Antibody substitutions at a helical surface of PilT

The antibody in this exercise covers a mostly helical surface of the bacterial twitching motility protein PilT. One helix presents both charged and hydrophobic side chains, and neighbouring helices and loops complete the patch. All structures and binding effects described here come from computation, and none has been measured.

The target, which may be one domain of PilT: MILLDTHTWVWWLTHPEKVSLSAQQTIKQATKEGEVGISAISCWEVAMLVAKGRLGFSVDVEAWVEKALSLGEMKLLELTPQIAIRATRLPGDFHGDPADRFLISTAMTHGIVLVTKDEAIHKYPHCRSIW

The starting heavy-chain and light-chain variable domains: VH: QVQLQQSGAELVKPGASVKLSCTPSGFTSTSYVTQWVKQRPEQGLEWIGRIFLIDGATKYDPKFQGKATITADTSSNTAYLQLSSLTSEDTAVYYCASETLLDISLGDSIYWGQGTTVTVSS VL: DIEMTQSPSSLGVSVGEKVTMSCKSSQNLLSKYFNLSSLAWYQQKPGQSPKLLIYWDSYRASGVPDRFTGTGSGTDFTLTISSVKAEDLAVYYCQQSLGGPRTFGAGTKLELK

In silico complex, binder last:
Amino acid sequence: MILLDTHTWVWWLTHPEKVSLSAQQTIKQATKEGEVGISAISCWEVAMLVAKGRLGFSVDVEAWVEKALSLGEMKLLELTPQIAIRATRLPGDFHGDPADRFLISTAMTHGIVLVTKDEAIHKYPHCRSIW
Amino acid sequence: QVQLQQSGAELVKPGASVKLSCTPSGFTSTSYVTQWVKQRPEQGLEWIGRIFLIDGATKYDPKFQGKATITADTSSNTAYLQLSSLTSEDTAVYYCASETLLDISLGDSIYWGQGTTVTVSS
Amino acid sequence: DIEMTQSPSSLGVSVGEKVTMSCKSSQNLLSKYFNLSSLAWYQQKPGQSPKLLIYWDSYRASGVPDRFTGTGSGTDFTLTISSVKAEDLAVYYCQQSLGGPRTFGAGTKLELK
């Protein structure tokens, strides 16, 4: 199983050319196996961008999220109490925003790779990440 | 505004094959689910199948397994419907319809082509 | 396949009348995360491509007049036209997209008297 960060999730469904060739190949393979994960925090991030006027859809954000998860046969990974607490206790030095910490915590808790363009995450040695 | 341009009318003989095309114009998002729909004269709509343009994954109505083949060219975002072993039952208008999740500038999430008439005549 | 049953097959009305038509699915169409059913309504005028009216059971597509309302959930759905206009002469189809294949109902033909 792989985990997409929020930008990778949105780009994969809308502008896949913005996703690196290596990430595209990984996502395509995981899709065939039904092993693409999306965090509930990414649903929150998309909704926040819509509420702030930074992102807009032709449909309501609830309908967009429902369709996005079903189109890719993606698995929603819950923001559990364990993941939320571990996000405050990440080993080593990571000073990213809360959403990045939740994504890292989700990936580490499930033992899976995070697909992200974010260089701060790539520099973080305790979370496997690809781009 | 995105529009789907379908290939022109086809007059074909029984037993032949035909390949129909569906190309978006106005170039927007490249992430499409493209569906194909059959409508026989004075009859309702029949869903044939769809292709997810990102990975080429297809699904078909079982009635069209072996009859229809859906493919795509990702460089042009063109979807194709090939119909094989044509009979009089294949005489119909064939529509494509495409949907995207994030075409904010266009408003609607699904777009229909104008239809392609296929006539199978002995 | 999920079977979609529309009724009536045809309906004769006068301009200004309220119209309702029914679509029933053989299976529950509720989405996994929200109370949205994977049900769309299409209008098809003679010689034209289908036009999306309603998606996710009740959301009006862009440019669709307020007189068109989708209601219902799960298995039973209704399209309502609050005051019919002459331009509403068409066949109306429902379609589910929960399953694959994405099946259509047989249609309801709206005829003006």

Residues are numbered sequentially along each chain, without a standard antibody scheme. Each trial is made on the best design so far and compared with it.

Trial 1. Light-chain K32N + F34K changes two CDR-L1 residues whose backbones hydrogen-bond to target E66. The F34 ring also lies against target E62, V65 and E66. What happens when a lysine leaves one position and appears at the other? Prediction: the design ranks lower, and the pair is dropped. The complex cannot be modelled with confidence, so the new contacts are unknown. Losing the ring is a plausible cause, but this trial cannot separate the two substitutions.

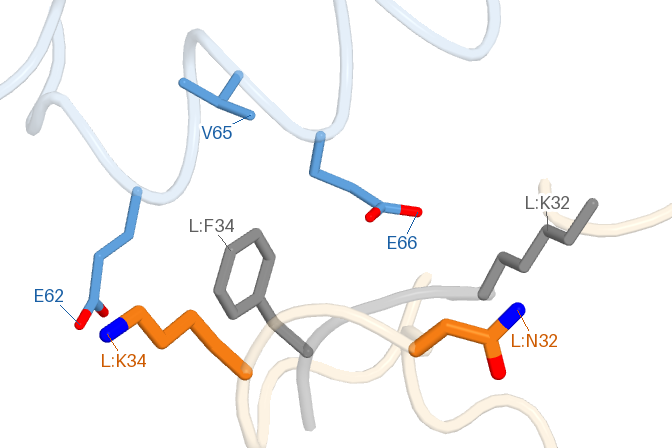
Light-chain K32N + F34K beside target E62, V65 and E66, with old side chains in gray, new ones in orange and target residues in blue. Only one of the repeated predictions is pictured each time, with dashes for its possible hydrogen bonds; only those that persist from model to model count as bonds in the text.

Trial 2. Heavy-chain S31G removes a small CDR-H1 side chain that touches target L13. How much does that contact matter? Prediction: binding is essentially unchanged, and serine stays. Glycine makes no lasting contact with the target, which suggests that the serine contributes little in this design.

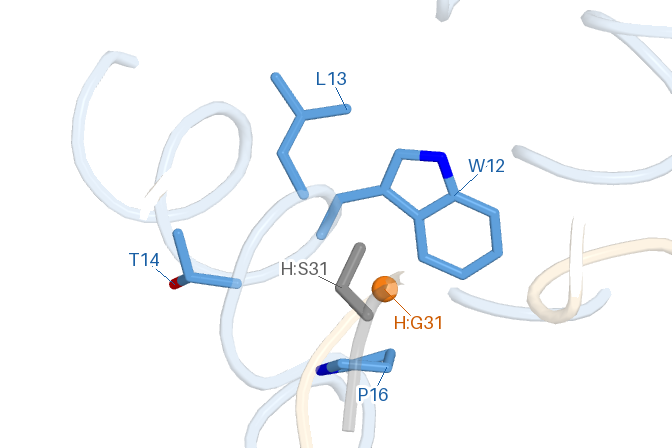
Heavy-chain S31G with target W12, L13, T14 and P16.

Trial 3. Light-chain Y59S replaces a CDR-L2 tyrosine that rests against target D60. Can a small residue with a hydroxyl do the same job? Prediction: the modelled interaction gets weaker, so tyrosine is retained. No reliable binding arrangement emerges. Serine may be too short to cover the surface that the ring reaches.

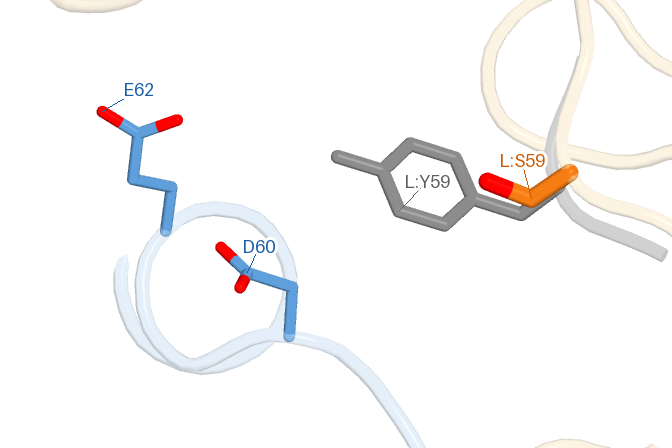
Light-chain Y59S with target D60 and E62.

Trial 4. Light-chain S31N + L36Q puts two amides into CDR-L1. S31 touches and hydrogen-bonds to target E66, while L36 lies against target E62 and A63. How do amides fare on this acidic stretch? Prediction: this variant ranks lower and is set aside. Its placement on the target is uncertain. Asparagine might disturb the serine's hydrogen bond, or glutamine might cover A63 less well than leucine, but neither is tested alone.

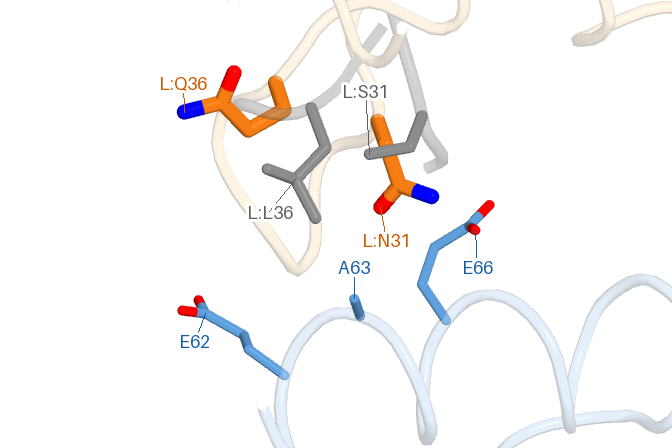
Light-chain S31N + L36Q with target E62, A63 and E66.

Trial 5. Light-chain F34K now comes alone, replacing the ring that contacts target E62, V65 and E66. Does a positive charge suit a position beside two glutamates? Prediction: binding is reduced, and F34 stays. Again the model finds no dependable pose. This substitution is enough to lower the ranking without K32N, probably because a flexible lysine cannot reproduce the ring's fit against V65 and the glutamates' hydrocarbon portions.

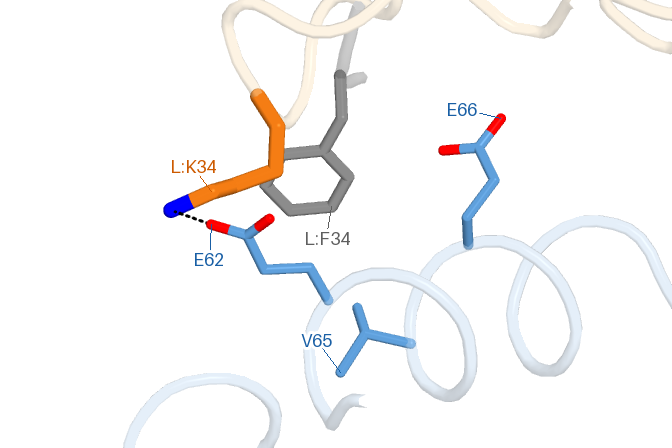
Light-chain F34K with target E62, V65 and E66.

Trial 6. Light-chain F34R offers arginine to the same patch of target E62, V65 and E66. Can its flat, charged end stand in for a ring? Prediction: the modelled interaction is weaker, and arginine is rejected. The binding geometry is too uncertain to assign contacts. Together with the lysine result, this suggests that nonpolar coverage matters more here than complementary charge.

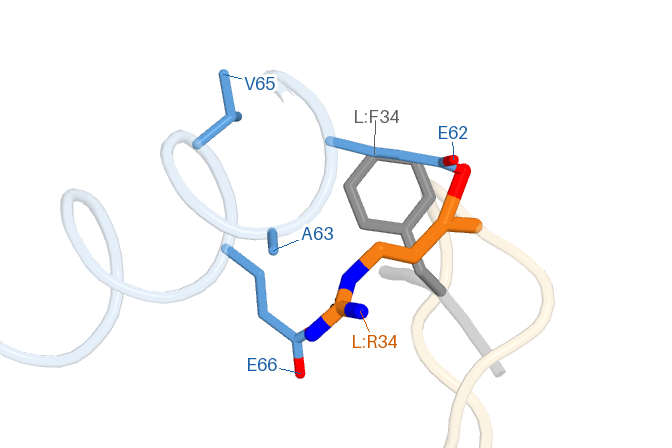
Light-chain F34R with target E62, A63, V65 and E66.

Trial 7. Heavy-chain D55S changes a CDR-H2 aspartate that only grazes target K28 and T31. What follows from removing its charge? Prediction: binding is improved, and this becomes the best design so far. Serine settles against target T31, and heavy-chain S31 gains contact with target P16. Some contacts disappear: heavy-chain L101 with target W64, light-chain W56 with target K67, and light-chain Y59 with target D60. A small, neutral residue probably sits against T31 more easily than a carboxylate, which is costly to strip of water.

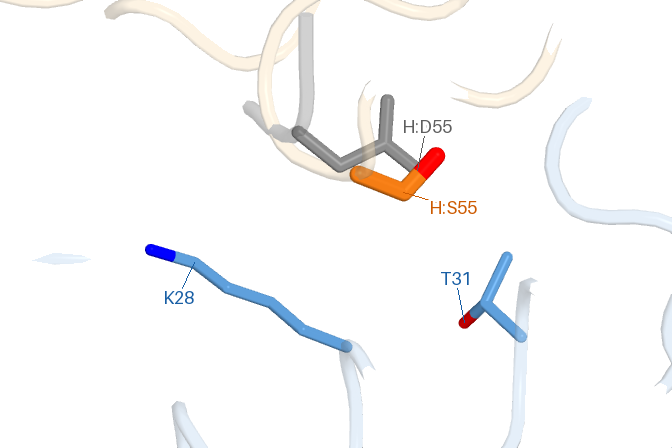
Heavy-chain D55S with target K28 and T31.

Trial 8. Heavy-chain A57V + L102A enlarges one side chain and shortens another. A57 in CDR-H2 has no steady partner, while L102 in CDR-H3 now touches target T14. How does the exchange work out? Prediction: the design ranks higher, and both substitutions are carried forward. V57 reaches target T31 and K32, and A102 still touches T14, although heavy-chain S31 loses a hydrogen bond to the target L13 backbone. The valine's added contact may explain the gain, but its effect is not isolated.

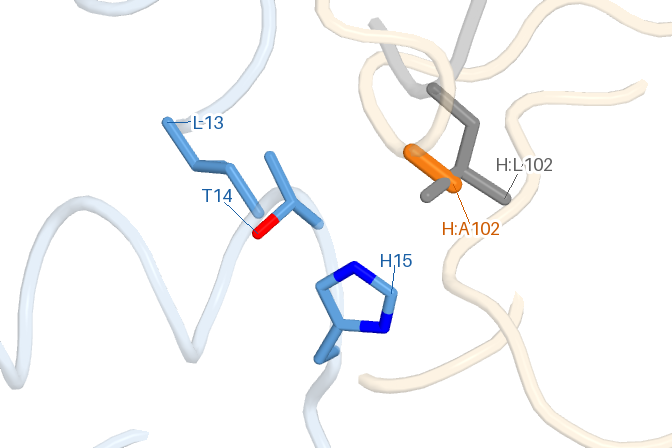
Heavy-chain L102A with target L13, T14 and H15.

Trial 9. Light-chain Y59W enlarges the CDR-L2 ring, which at this stage rests on target V59. What does a bigger aromatic residue do here? Prediction: binding is reduced, so tyrosine remains. Tryptophan only brushes target D60. Light-chain Y33 loses side-chain contact with target E66, light-chain F34 loses its backbone hydrogen bond to E66, and light-chain Y55 leaves target V59. Heavy-chain D103 does gain a backbone hydrogen bond to target S58. Since serine also ranks lower, tyrosine's size may be what lets the light chain sit well.

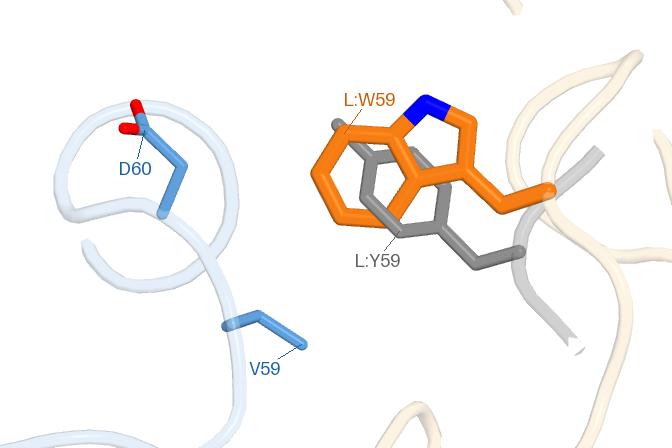
Light-chain Y59W with target V59 and D60.

Trial 10. Heavy-chain L53V + I104Q alters CDR-H2 and CDR-H3. L53 makes no consistent target contact, whereas I104 lies against target L55, G56 and F57. What is the effect of a shorter residue at the first site and a polar one at the second? Prediction: the modelled interaction gets stronger, and both are kept. V53 still has no steady partner, and Q104 touches only G56 of the three. These contacts do not explain the gain, and neither substitution can take the credit alone.

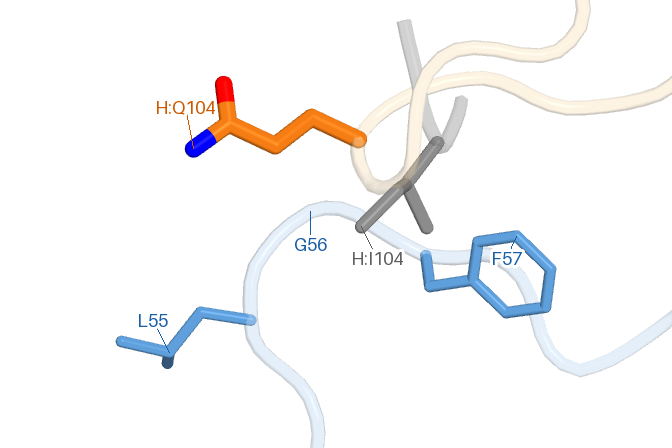
Heavy-chain I104Q with target L55, G56 and F57.

Trial 11. Heavy-chain T34M + light-chain S37Q changes residues in CDR-H1 and CDR-L1, neither in regular contact with the target. Do such positions affect the interface? Prediction: binding is improved, and the pair joins the best design so far. Neither new residue makes a steady target contact, but heavy-chain L106 gains contact with target W64, and the light-chain K32 backbone recovers its hydrogen bond to target E66. One or both substitutions may act indirectly by positioning the loops.

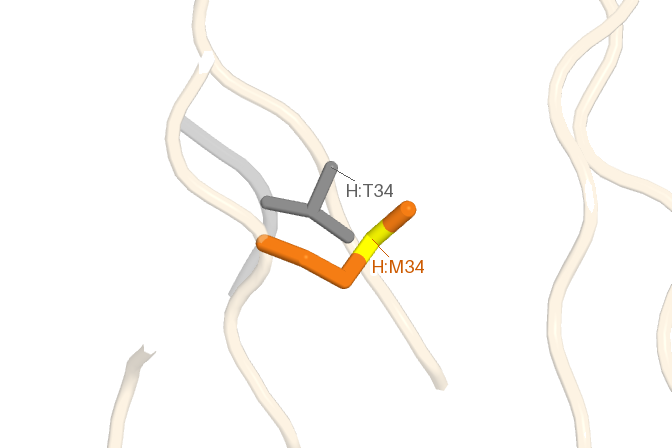
Heavy-chain T34M, with no target residue close enough to be drawn.

Trial 12. Light-chain K32Q neutralizes a residue whose backbone hydrogen-bonds to target E66. Does the lysine's charge count? Prediction: the design ranks about the same, and lysine stays. Glutamine keeps the hydrogen bond, consistent with a contact that depends on the backbone and needs no positive side chain.

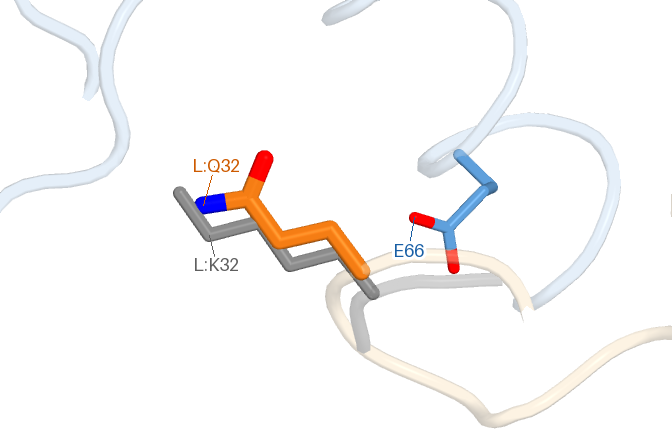
Light-chain K32Q with target E66.

Trial 13. Heavy-chain S29T adds a methyl group to a CDR-H1 residue that only skims target T14 and P16. Does it make a difference? Prediction: binding is about unchanged, and the substitution is not adopted. Threonine hydrogen-bonds to the target T14 backbone. At the edge of the interface, that bond may simply replace one with water.

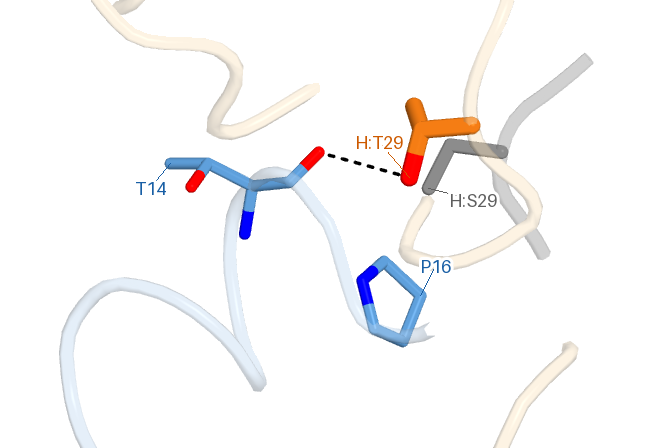
Heavy-chain S29T with target T14 and P16.

Trial 14. Light-chain Y33M + F34R replaces two adjacent CDR-L1 rings. Y33 contacts target E66, L69 and L76, F34 contacts target E62, V65 and E66, and both backbones hydrogen-bond to E66. How do two flexible side chains compare? Prediction: the modelled interaction gets much weaker, and both rings are retained. M33 keeps the backbone bond and touches V65 and E66, but misses L69 and L76. R34 holds no steady contact. Lost aromatic packing is the likely cause. F34R alone ranks lower in trial 6, but the methionine's share is unknown.

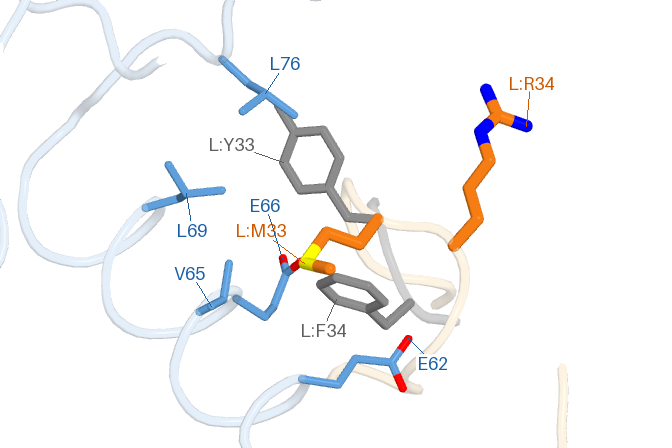
Light-chain Y33M + F34R with target E62, V65, E66, L69 and L76.

Trial 15. Heavy-chain S55A removes the hydroxyl from the serine that now touches target T31. What part does that hydroxyl play? Prediction: the design ranks higher, and alanine is kept. It preserves the T31 contact, and heavy-chain F52 now reaches T31 too. The progression from aspartate to serine to alanine suggests that this spot prefers a small, nonpolar side chain.

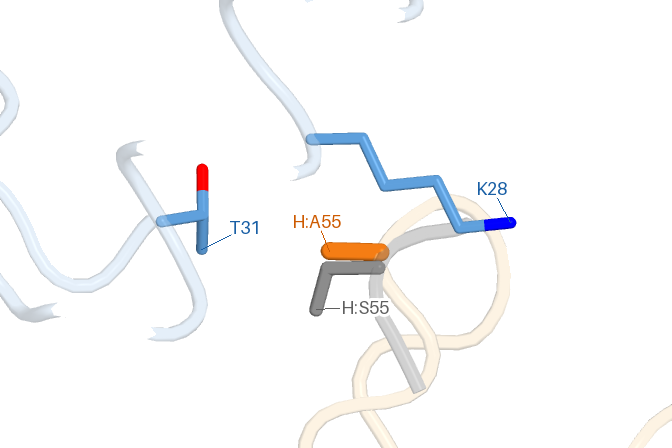
Heavy-chain S55A with target K28 and T31.

The best design overall comes from trial 15. It carries heavy-chain T34M + L53V + D55A + A57V + L102A + I104Q and light-chain S37Q. It ranks far above the starting antibody, and its interface is modelled with confidence.

Its sequences: VH: QVQLQQSGAELVKPGASVKLSCTPSGFTSTSYVMQWVKQRPEQGLEWIGRIFVIAGVTKYDPKFQGKATITADTSSNTAYLQLSSLTSEDTAVYYCASETLADQSLGDSIYWGQGTTVTVSS VL: DIEMTQSPSSLGVSVGEKVTMSCKSSQNLLSKYFNLQSLAWYQQKPGQSPKLLIYWDSYRASGVPDRFTGTGSGTDFTLTISSVKAEDLAVYYCQQSLGGPRTFGAGTKLELK

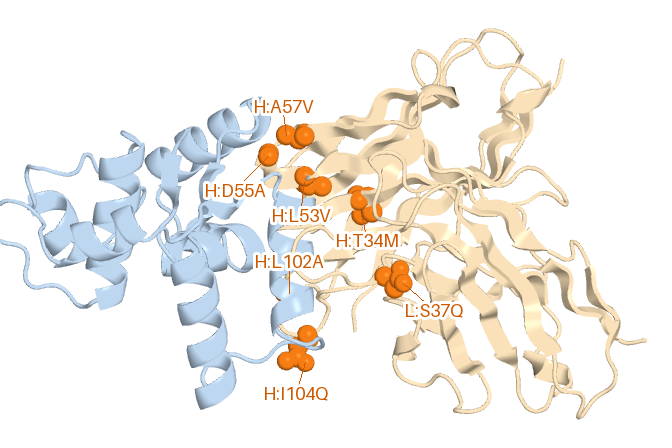
The whole final complex, with the target in pale blue, the antibody in pale orange and side chains that differ from the start as orange spheres.

What does this target want from a binder? Along the helix around target E66, the predictions favor aromatic coverage backed by hydrogen bonds. Light-chain F34 covers target E62, V65 and E66, while light-chain Y33 extends to target L69 and L76. Light-chain S31 and the backbone of light-chain residues 32 to 34 supply the hydrogen bonds to E66. Tyrosine is preferred over serine or tryptophan at light-chain 59.

Near target T31, the predictions favor compact, nonpolar residues: alanine at heavy-chain 55 and, on paired evidence only, valine at heavy-chain 57. The final model also sets heavy-chain L101 against target L13, K67, A68 and L71, and heavy-chain L106 against target V59, W64 and K67. Salt bridges join heavy-chain E99 to target K67, and heavy-chain R50 and K59 to target E73. No trial tests these five heavy-chain positions.

The predictions argue against placing a positive charge at light-chain 34 just because glutamates lie nearby. They also disfavor aspartate at heavy-chain 55 and the paired amides at light-chain 31 and 36. An extra hydrogen bond at the rim, such as the one from heavy-chain T29, need not improve predicted binding.